Designing a minibinder against a Bacillales SHSP domain-containing protein

A tyrosine stands out from a strand of the target, an SHSP domain-containing protein from Bacillales. Acidic side chains and a methionine surround it, and a nearby helix presents both charged and hydrophobic residues.

The target sequence: MQDYQHGSQMNEVEKFDEWVKKFFLDPETCALDHQLFSIDIYENDDEYMVEAVLENHDVEDIKVCLSDNELSIIVDEAHKPFIDNKADTTPSQRNIPFPFSICTRRITAEFSNPILVIRIHKFSPGKKAEDINIE

The starting design, a 67-residue minibinder: MSSSLLRAYRQYALGPDGKFYLVEFEEDEDGSINVYVSDEDGEELDAGDDFKSRSAARAVAKAIIAR

Predicted structure:
Amino acid sequence: MQDYQHGSQMNEVEKFDEWVKKFFLDPETCALDHQLFSIDIYENDDEYMVEAVLENHDVEDIKVCLSDNELSIIVDEAHKPFIDNKADTTPSQRNIPFPFSICTRRITAEFSNPILVIRIHKFSPGKKAEDINIE
Amino acid sequence: MSSSLLRAYRQYALGPDGKFYLVEFEEDEDGSINVYVSDEDGEELDAGDDFKSRSAARAVAKAIIAR
Repeated sequence: MQDYQHGSQMNEVEKFDEWVKKFFLDPETCALDHQLFSIDIYENDDEYMVEAVLENHDVEDIKVCLSDNELSIIVDEAHKPFIDNKADTTPSQRNIPFPFSICTRRITAEFSNPILVIRIHKFSPGKKAEDINIE
Repeated sequence: MSSSLLRAYRQYALGPDGKFYLVEFEEDEDGSINVYVSDEDGEELDAGDDFKSRSAARAVAKAIIAR
């Protein structure tokens, strides 16, 4: 009676493992870690965790945005004259395009200077949001 | 003193040799952190215990990988 859903049947963690290796093999990822700020991505049974090292920033410089599968970390560089004398006023941005939708999951963010931690809960629903409050 | 209080995370860390290593972090009951580093074939390279933070444990894992 049930219609059979088709497509790749890789489970979510298998998709994550394949994707995260490709993400960190990409030379652009290493270049952005050096030019902008470093990120690390972790996983456990309950959640994915993204850490970003944001030296010489306050929480008001940081914005966390969400679009379907993509997590974006945006950092305002205009208020930090000692970070890079050659930096322009363009914000630094890192985009993390997960291989599955995350926009309906519970996502939390907290900044304990200089570490931004973003947790994406695997099984807990959240309100659909485009901006994540940083606590 | 249940194991339900343990927190564990894993990450794939890319080494200077271009290979991935599996780094596992495990929190004990007293809040200390243990770290385990395995190569891409699953062979355990080294481990550390009694770190006060994930950051300290990760630094040791990076040093193990860089050898």

All structures and binding outcomes here are computed rather than measured.

That tyrosine is Tyr42. The binder's first strand runs alongside it, with binder Ala8 and Arg10 making backbone hydrogen bonds to target Asn44 and Glu43, respectively. Binder Tyr9, Gln11, Phe25, Arg54 and Arg58 gather around Tyr42 itself, while binder Tyr12, Leu14 and Phe20 meet the target's helix. Each variant is built on the best design so far and compared with it, and only improvements are carried forward.

Predicted affinity for A8G+L14M is severely compromised. On the binder's first strand, Gly8 keeps the backbone hydrogen bond to target Asn44, but where Leu14 rests against target Leu25, Met14 only grazes Leu25 and Phe24. Glycine may loosen the strand, or the flexible methionine may fit the helix poorly; the pair does not separate these possibilities.

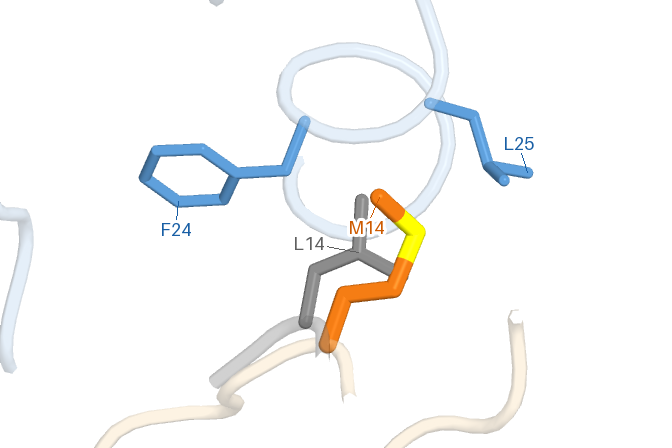
L14M beside target Phe24 and Leu25, with the old side chain gray, the new one orange and the target's residues blue. Here and below, any dashes link polar atoms that lie close in one sampled model; a bond that most other predictions lack is treated as absent in the text.

Swapped into the best design so far, F20Y greatly impairs predicted binding. Phe20, on the binder's second strand, lies against target Lys21 and Leu25. The variant has no reliable modelled pose, so its contacts are unknown, but the added hydroxyl may be costly to bury against a leucine and the hydrocarbon part of a lysine.

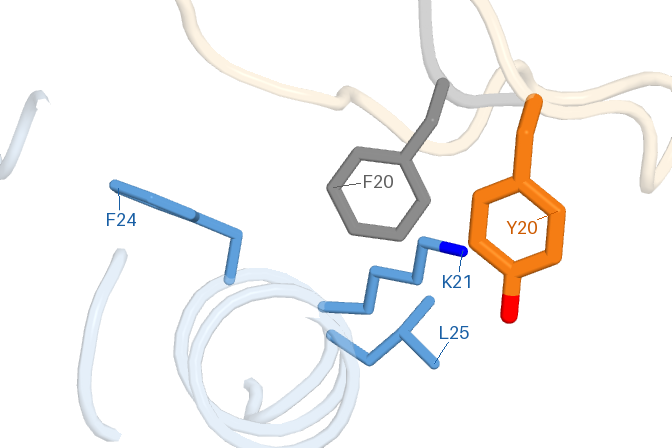
F20Y with target Lys21, Phe24 and Leu25.

All told, the A8S+F25Y variant is predicted to bind more strongly, and both mutations are kept. Binder Ser8 retains the backbone hydrogen bond to target Asn44, and Tyr25, on the second strand, leans on target Tyr42 as the phenylalanine does. Binder Arg54 loses touch with target Met49. These contacts do not explain the gain, and neither mutation can claim it from this comparison.

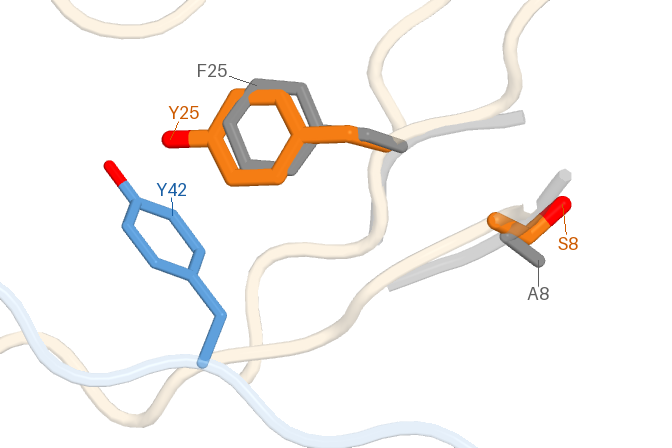
A8S+F25Y with target Tyr42.

Modelled affinity for Y9L+Q11H is reduced. Binder Leu9 still touches target Tyr42, Asn44 and Met49, but lacks the tyrosine's hydrogen bonds to Glu47 and Arg119. Binder His11 stays against Tyr42 without the glutamine's hydrogen bond to target Asp40. Elsewhere, binder Arg58 loses its salt bridge to target Glu51, while binder Tyr12 reaches target Val20 and binder Arg54 hydrogen bonds to Tyr42. The polar losses probably outweigh these additions.

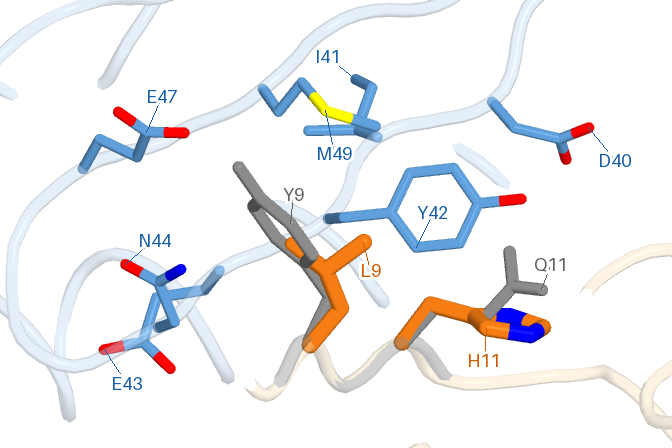
Y9L+Q11H with target Asp40, Tyr42, Asn44, Glu47 and Met49.

Introduced into the best design so far, Y9H+Q11Y sharply weakens predicted binding. This variant cannot be placed on the target with confidence. Histidine may be too short to reach target Glu47 and Arg119 as binder Tyr9 does, and tyrosine may be too bulky to replace binder Gln11 beside target Asp40.

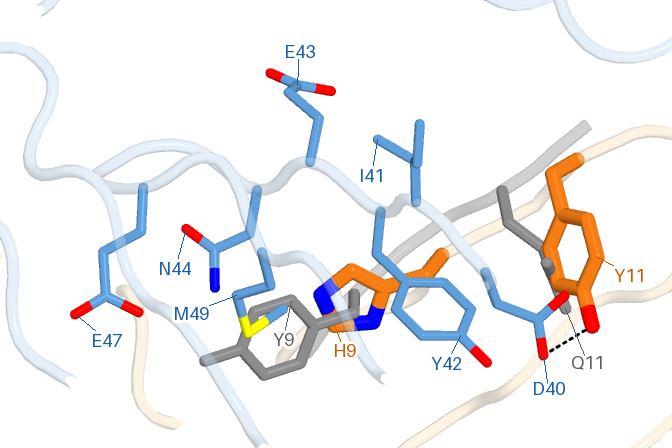
Y9H+Q11Y with target Asp40, Tyr42, Asn44, Glu47 and Met49.

Overall, the R10L+L14F variant is expected to bind far more weakly. Binder Arg10 forms salt bridges with target Asp17 and Glu43, tying into both helix and strand, whereas leucine keeps only the backbone hydrogen bond to Glu43. Binder Phe14 still meets target Leu25, but binder Phe20 loses the contact it now has with target Phe24. New contacts from binder Tyr9 and Tyr12 do not compensate. Removing a positive charge between acidic groups is a plausible cause, though the ring at 14 may share the blame.

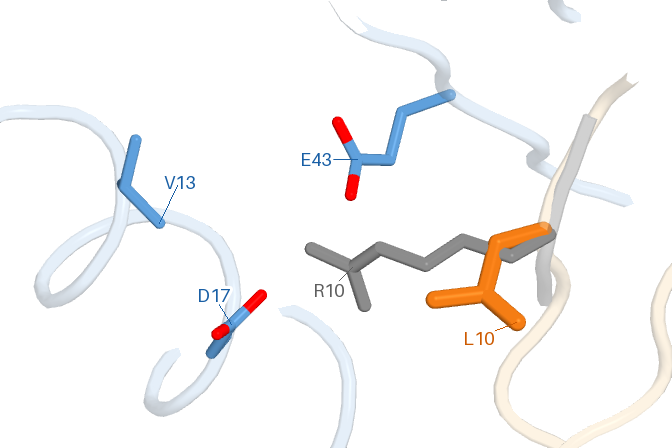
R10L with target Val13, Asp17 and Glu43.

Computed affinity for R54Y is compromised. Arg54, on the binder's helix, lies against target Tyr42 and forms a salt bridge with Glu51. Tyrosine trades these for contact with target Met49. Binder Arg58 also settles against target Asp40, and binder Phe20 leaves target Phe24. A neutral ring seems a poor exchange for the charge pair.

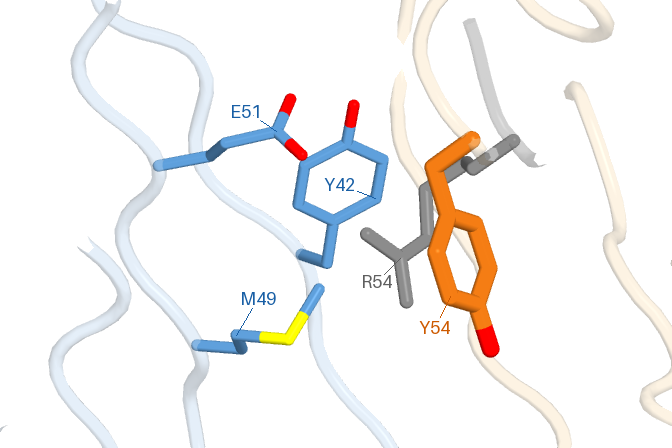
R54Y with target Tyr42, Met49 and Glu51.

Placed in the best design so far, Y9V greatly impairs modelled binding. Binder Tyr9 spreads across target Tyr42, Asn44, Glu47 and Met49 and hydrogen bonds to Glu47 and Arg119. Valine reaches only Tyr42, and the neighbouring binder Arg10 loses its salt bridge to target Asp17. This single mutation isolates position 9, where length and a polar tip both appear useful.

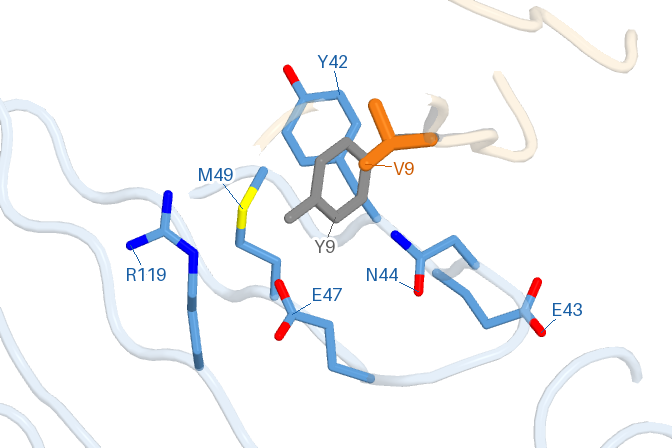
Y9V with target Tyr42, Asn44, Glu47, Met49 and Arg119.

Taken together, the mutations R7Y+L14W give much weaker predicted binding. Neither residue at binder position 7 holds a lasting contact with the target. Binder Trp14 keeps contact with target Leu25, and binder Tyr9, Tyr12 and Arg54 gain contacts, but binder Phe20 comes away from target Phe24. The large ring may crowd this patch, although an indirect effect of losing Arg7 is also possible.

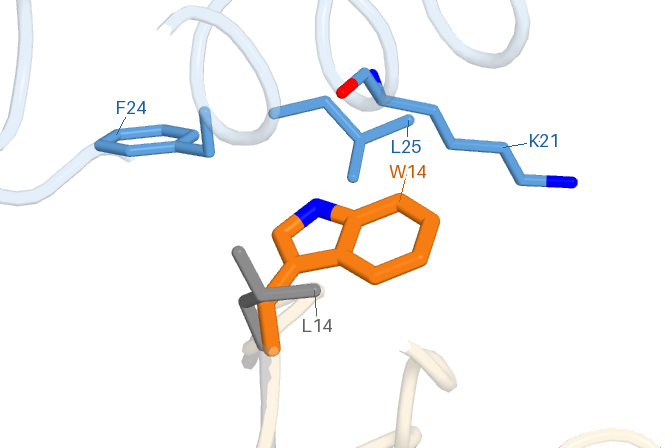
L14W with target Lys21, Phe24 and Leu25.

Predicted affinity for Q11V+R54K falls steeply, and no dependable pose emerges. Valine cannot supply the side-chain hydrogen bond that binder Gln11 makes to target Asp40. Lysine keeps the charge of binder Arg54 but lacks its flat guanidinium group, which may suit target Tyr42 and Glu51. Either change could be responsible.

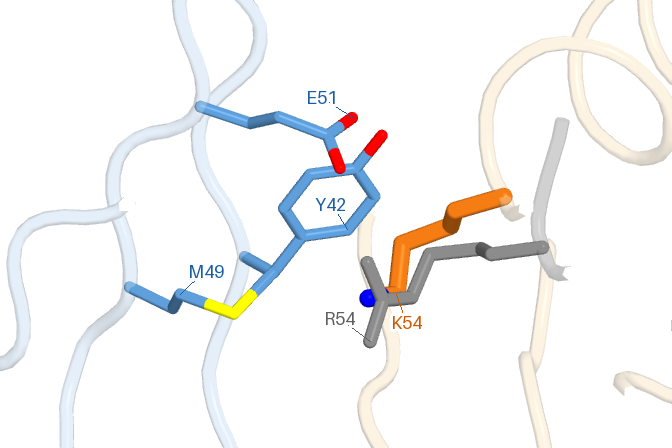
R54K with target Tyr42, Met49 and Glu51.

Swapped into the best design so far, L14K+Y25V severely impairs computed binding. The variant's placement is uncertain, so we can reason only from the old contacts. Lysine puts a charge where binder Leu14 meets target Leu25, and valine removes the binder ring that rests on target Tyr42. Both could erode hydrophobic packing.

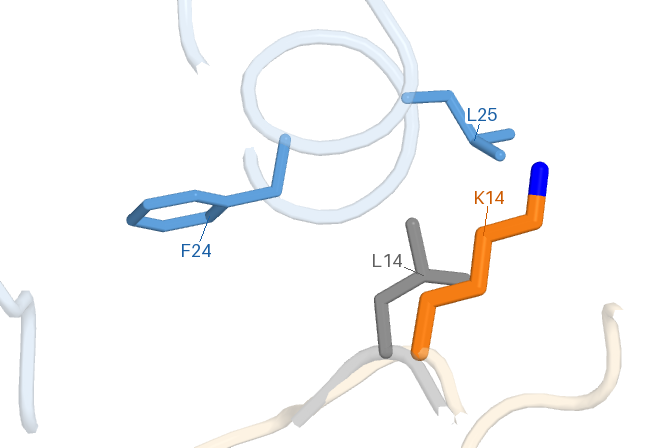
L14K near target Phe24 and Leu25, with the variant laid onto the earlier design's pose.

All told, the R7D+Y25F variant is predicted to bind far more weakly. Binder position 7 has no persistent partner before or after, and Phe25 stays on target Tyr42. Binder Tyr9 and Tyr12 gain contacts while binder Phe20 loses target Phe24, which hardly explains so large a drop. Aspartate might be repelled at a distance by this largely acidic surface.

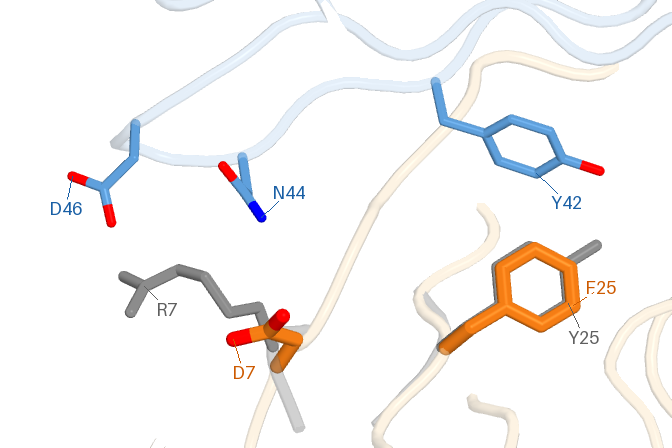
R7D+Y25F with target Tyr42, Asn44 and Asp46.

Modelled affinity for Q11I+R58N is heavily compromised. Binder Ile11 lies along target Asp40, Ile41 and Tyr42 but gives up the hydrogen bond to Asp40. On the binder's helix, Asn58 retains neither the arginine's salt bridges to target Asp40 and Glu51 nor its hydrogen bond to Tyr42. Binder Phe20 also loses target Phe24. Covering Asp40 with hydrocarbon while removing its polar partners may be the costly step.

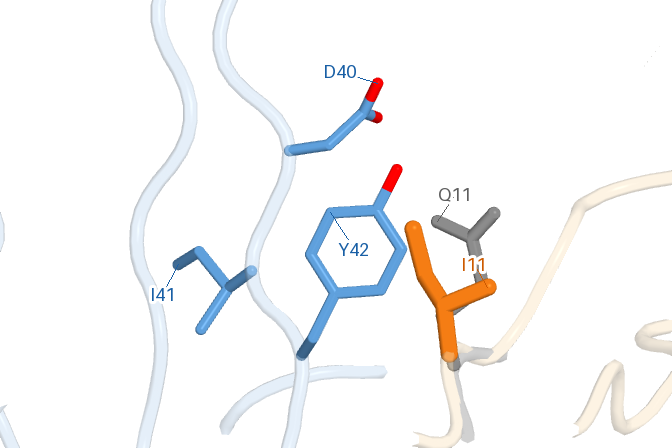
Q11I with target Asp40, Ile41 and Tyr42.

Introduced into the best design so far, Y12L boosts predicted binding and is carried forward. Tyr12, on the binder's first strand, touches Asp17 and Lys21 of the target's helix. Leucine touches only Asp17, and binder Arg54 regains target Met49. The smaller side chain may let the binder seat more comfortably, though the contacts alone do not establish why.

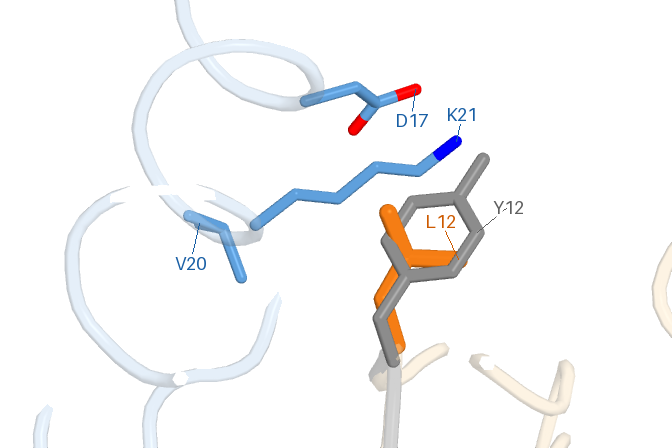
Y12L with target Asp17, Val20 and Lys21.

On balance, the S55F variant is expected to bind about as well as the best design so far, and it is not kept. Ser55, on the binder's helix, has no regular target partner, whereas phenylalanine reaches target Ile115. An added hydrophobic contact at the edge of an interface need not bring a gain.

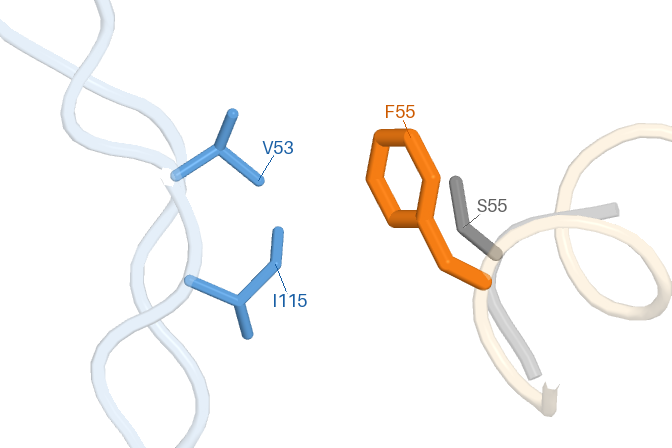
S55F with target Val53 and Ile115.

Computed affinity for L12Y+F51I is lower. Binder Tyr12 recovers its contact with target Lys21, but binder Arg54 no longer lies against target Tyr42 or Met49. Position 51, on the binder's fourth strand, does not engage the target with either side chain. Undoing Y12L could account for the loss, although F51I may also disturb the binder's own fold.

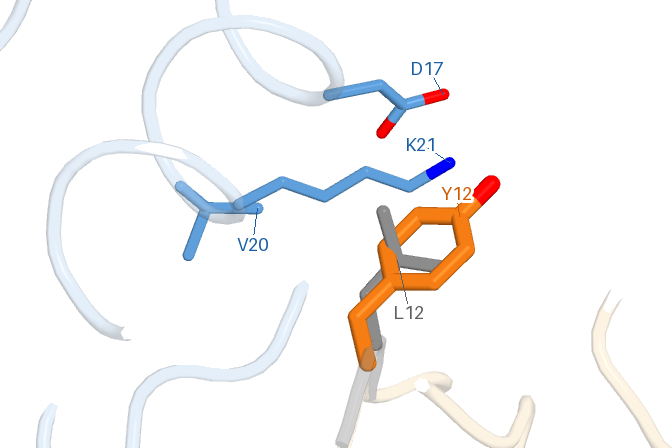
L12Y with target Asp17, Val20 and Lys21.

Placed in the best design so far, Y25F leaves predicted binding about the same, and binder Tyr25 stays. Either ring rests on target Tyr42, so the hydroxyl appears dispensable. This points toward A8S as the source of the gain in A8S+F25Y, and R7D as the source of the loss in R7D+Y25F, with the caution that those variants carry tyrosine at position 12.

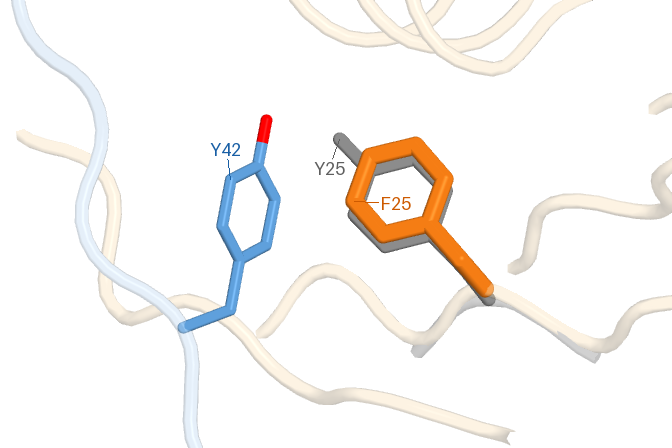
Y25F with target Tyr42.

Overall, the R58S variant is modelled to bind much as before, and binder Arg58 is retained. Serine gives up the salt bridges to target Asp40 and Glu51 and the hydrogen bond to Tyr42. Such interactions may only just repay the cost of taking charged groups out of water. The result casts suspicion on Q11I in the earlier Q11I+R58N pair, though serine and asparagine need not behave alike.

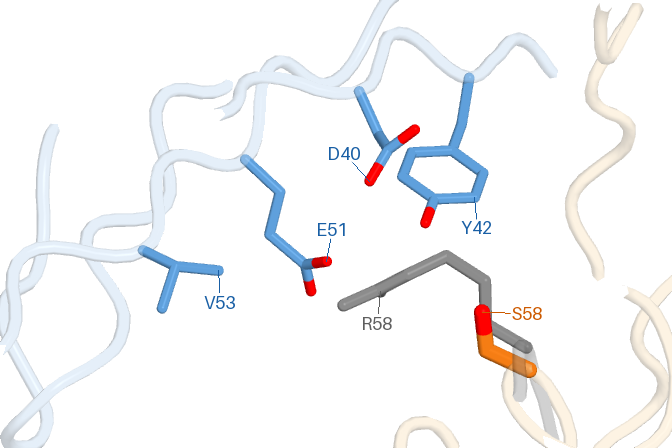
R58S with target Asp40, Tyr42, Glu51 and Val53.

Predicted affinity for S8K+L12Y is compromised. Binder Lys8 keeps the backbone hydrogen bond to target Asn44, and binder Tyr12 again touches target Lys21 as well as Asp17. The loss agrees with the preference for leucine at 12, leaving the effect of lysine at 8 unresolved.

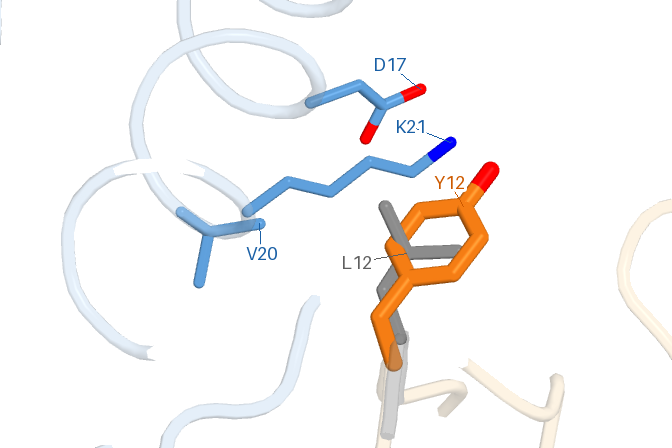
L12Y beside target Asp17, Val20 and Lys21.

The best design overall carries A8S+Y12L+F25Y. It has a confidently modelled interface and is predicted to bind far better than the starting design.

Its sequence: MSSSLLRSYRQLALGPDGKFYLVEYEEDEDGSINVYVSDEDGEELDAGDDFKSRSAARAVAKAIIAR

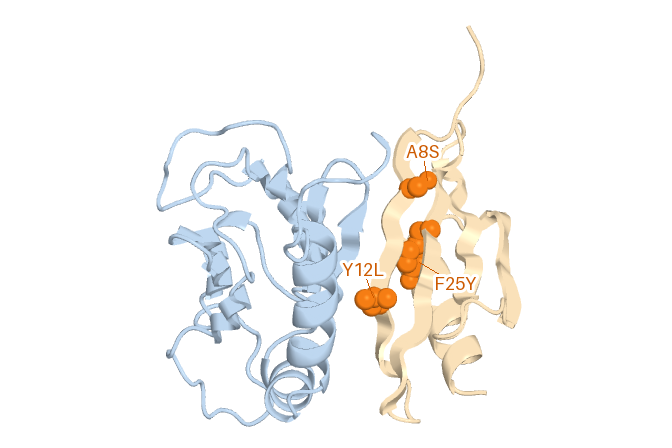
The whole final complex, with the target pale blue, the binder pale orange and the side chains that differ from the start as orange spheres.

The predictions favor a binder whose first strand pairs with the target's backbone at Glu43 and Asn44 and offers polar partners to the charges nearby. The clearest case is tyrosine at binder position 9, which reaches from target Tyr42 to Glu47 and Arg119; every variant with a shorter residue there fares worse. Arginine at binder 10, facing target Asp17 and Glu43, and glutamine at binder 11, facing target Asp40, also appear favored, though that evidence comes from paired mutations. Beside target Tyr42, binder 54 does better with arginine than tyrosine, and binder 25 accepts phenylalanine or tyrosine. Serine at binder 8 may help for reasons the contacts do not show.

Against the target's helix, the predictions favor nonpolar side chains of suitable size: leucine over tyrosine at binder 12, phenylalanine over tyrosine at 20, and probably leucine at 14, whose replacements all come paired with other mutations. They argue against adding a hydroxyl at 20 and, less certainly, against bulk or charge at 14, a hydrophobic residue at 11 or an acid at 7. Adding a ring at binder 55 or trimming 58 to serine barely changes predicted binding, so a contact seen in a model has to be tested before it is assumed to matter.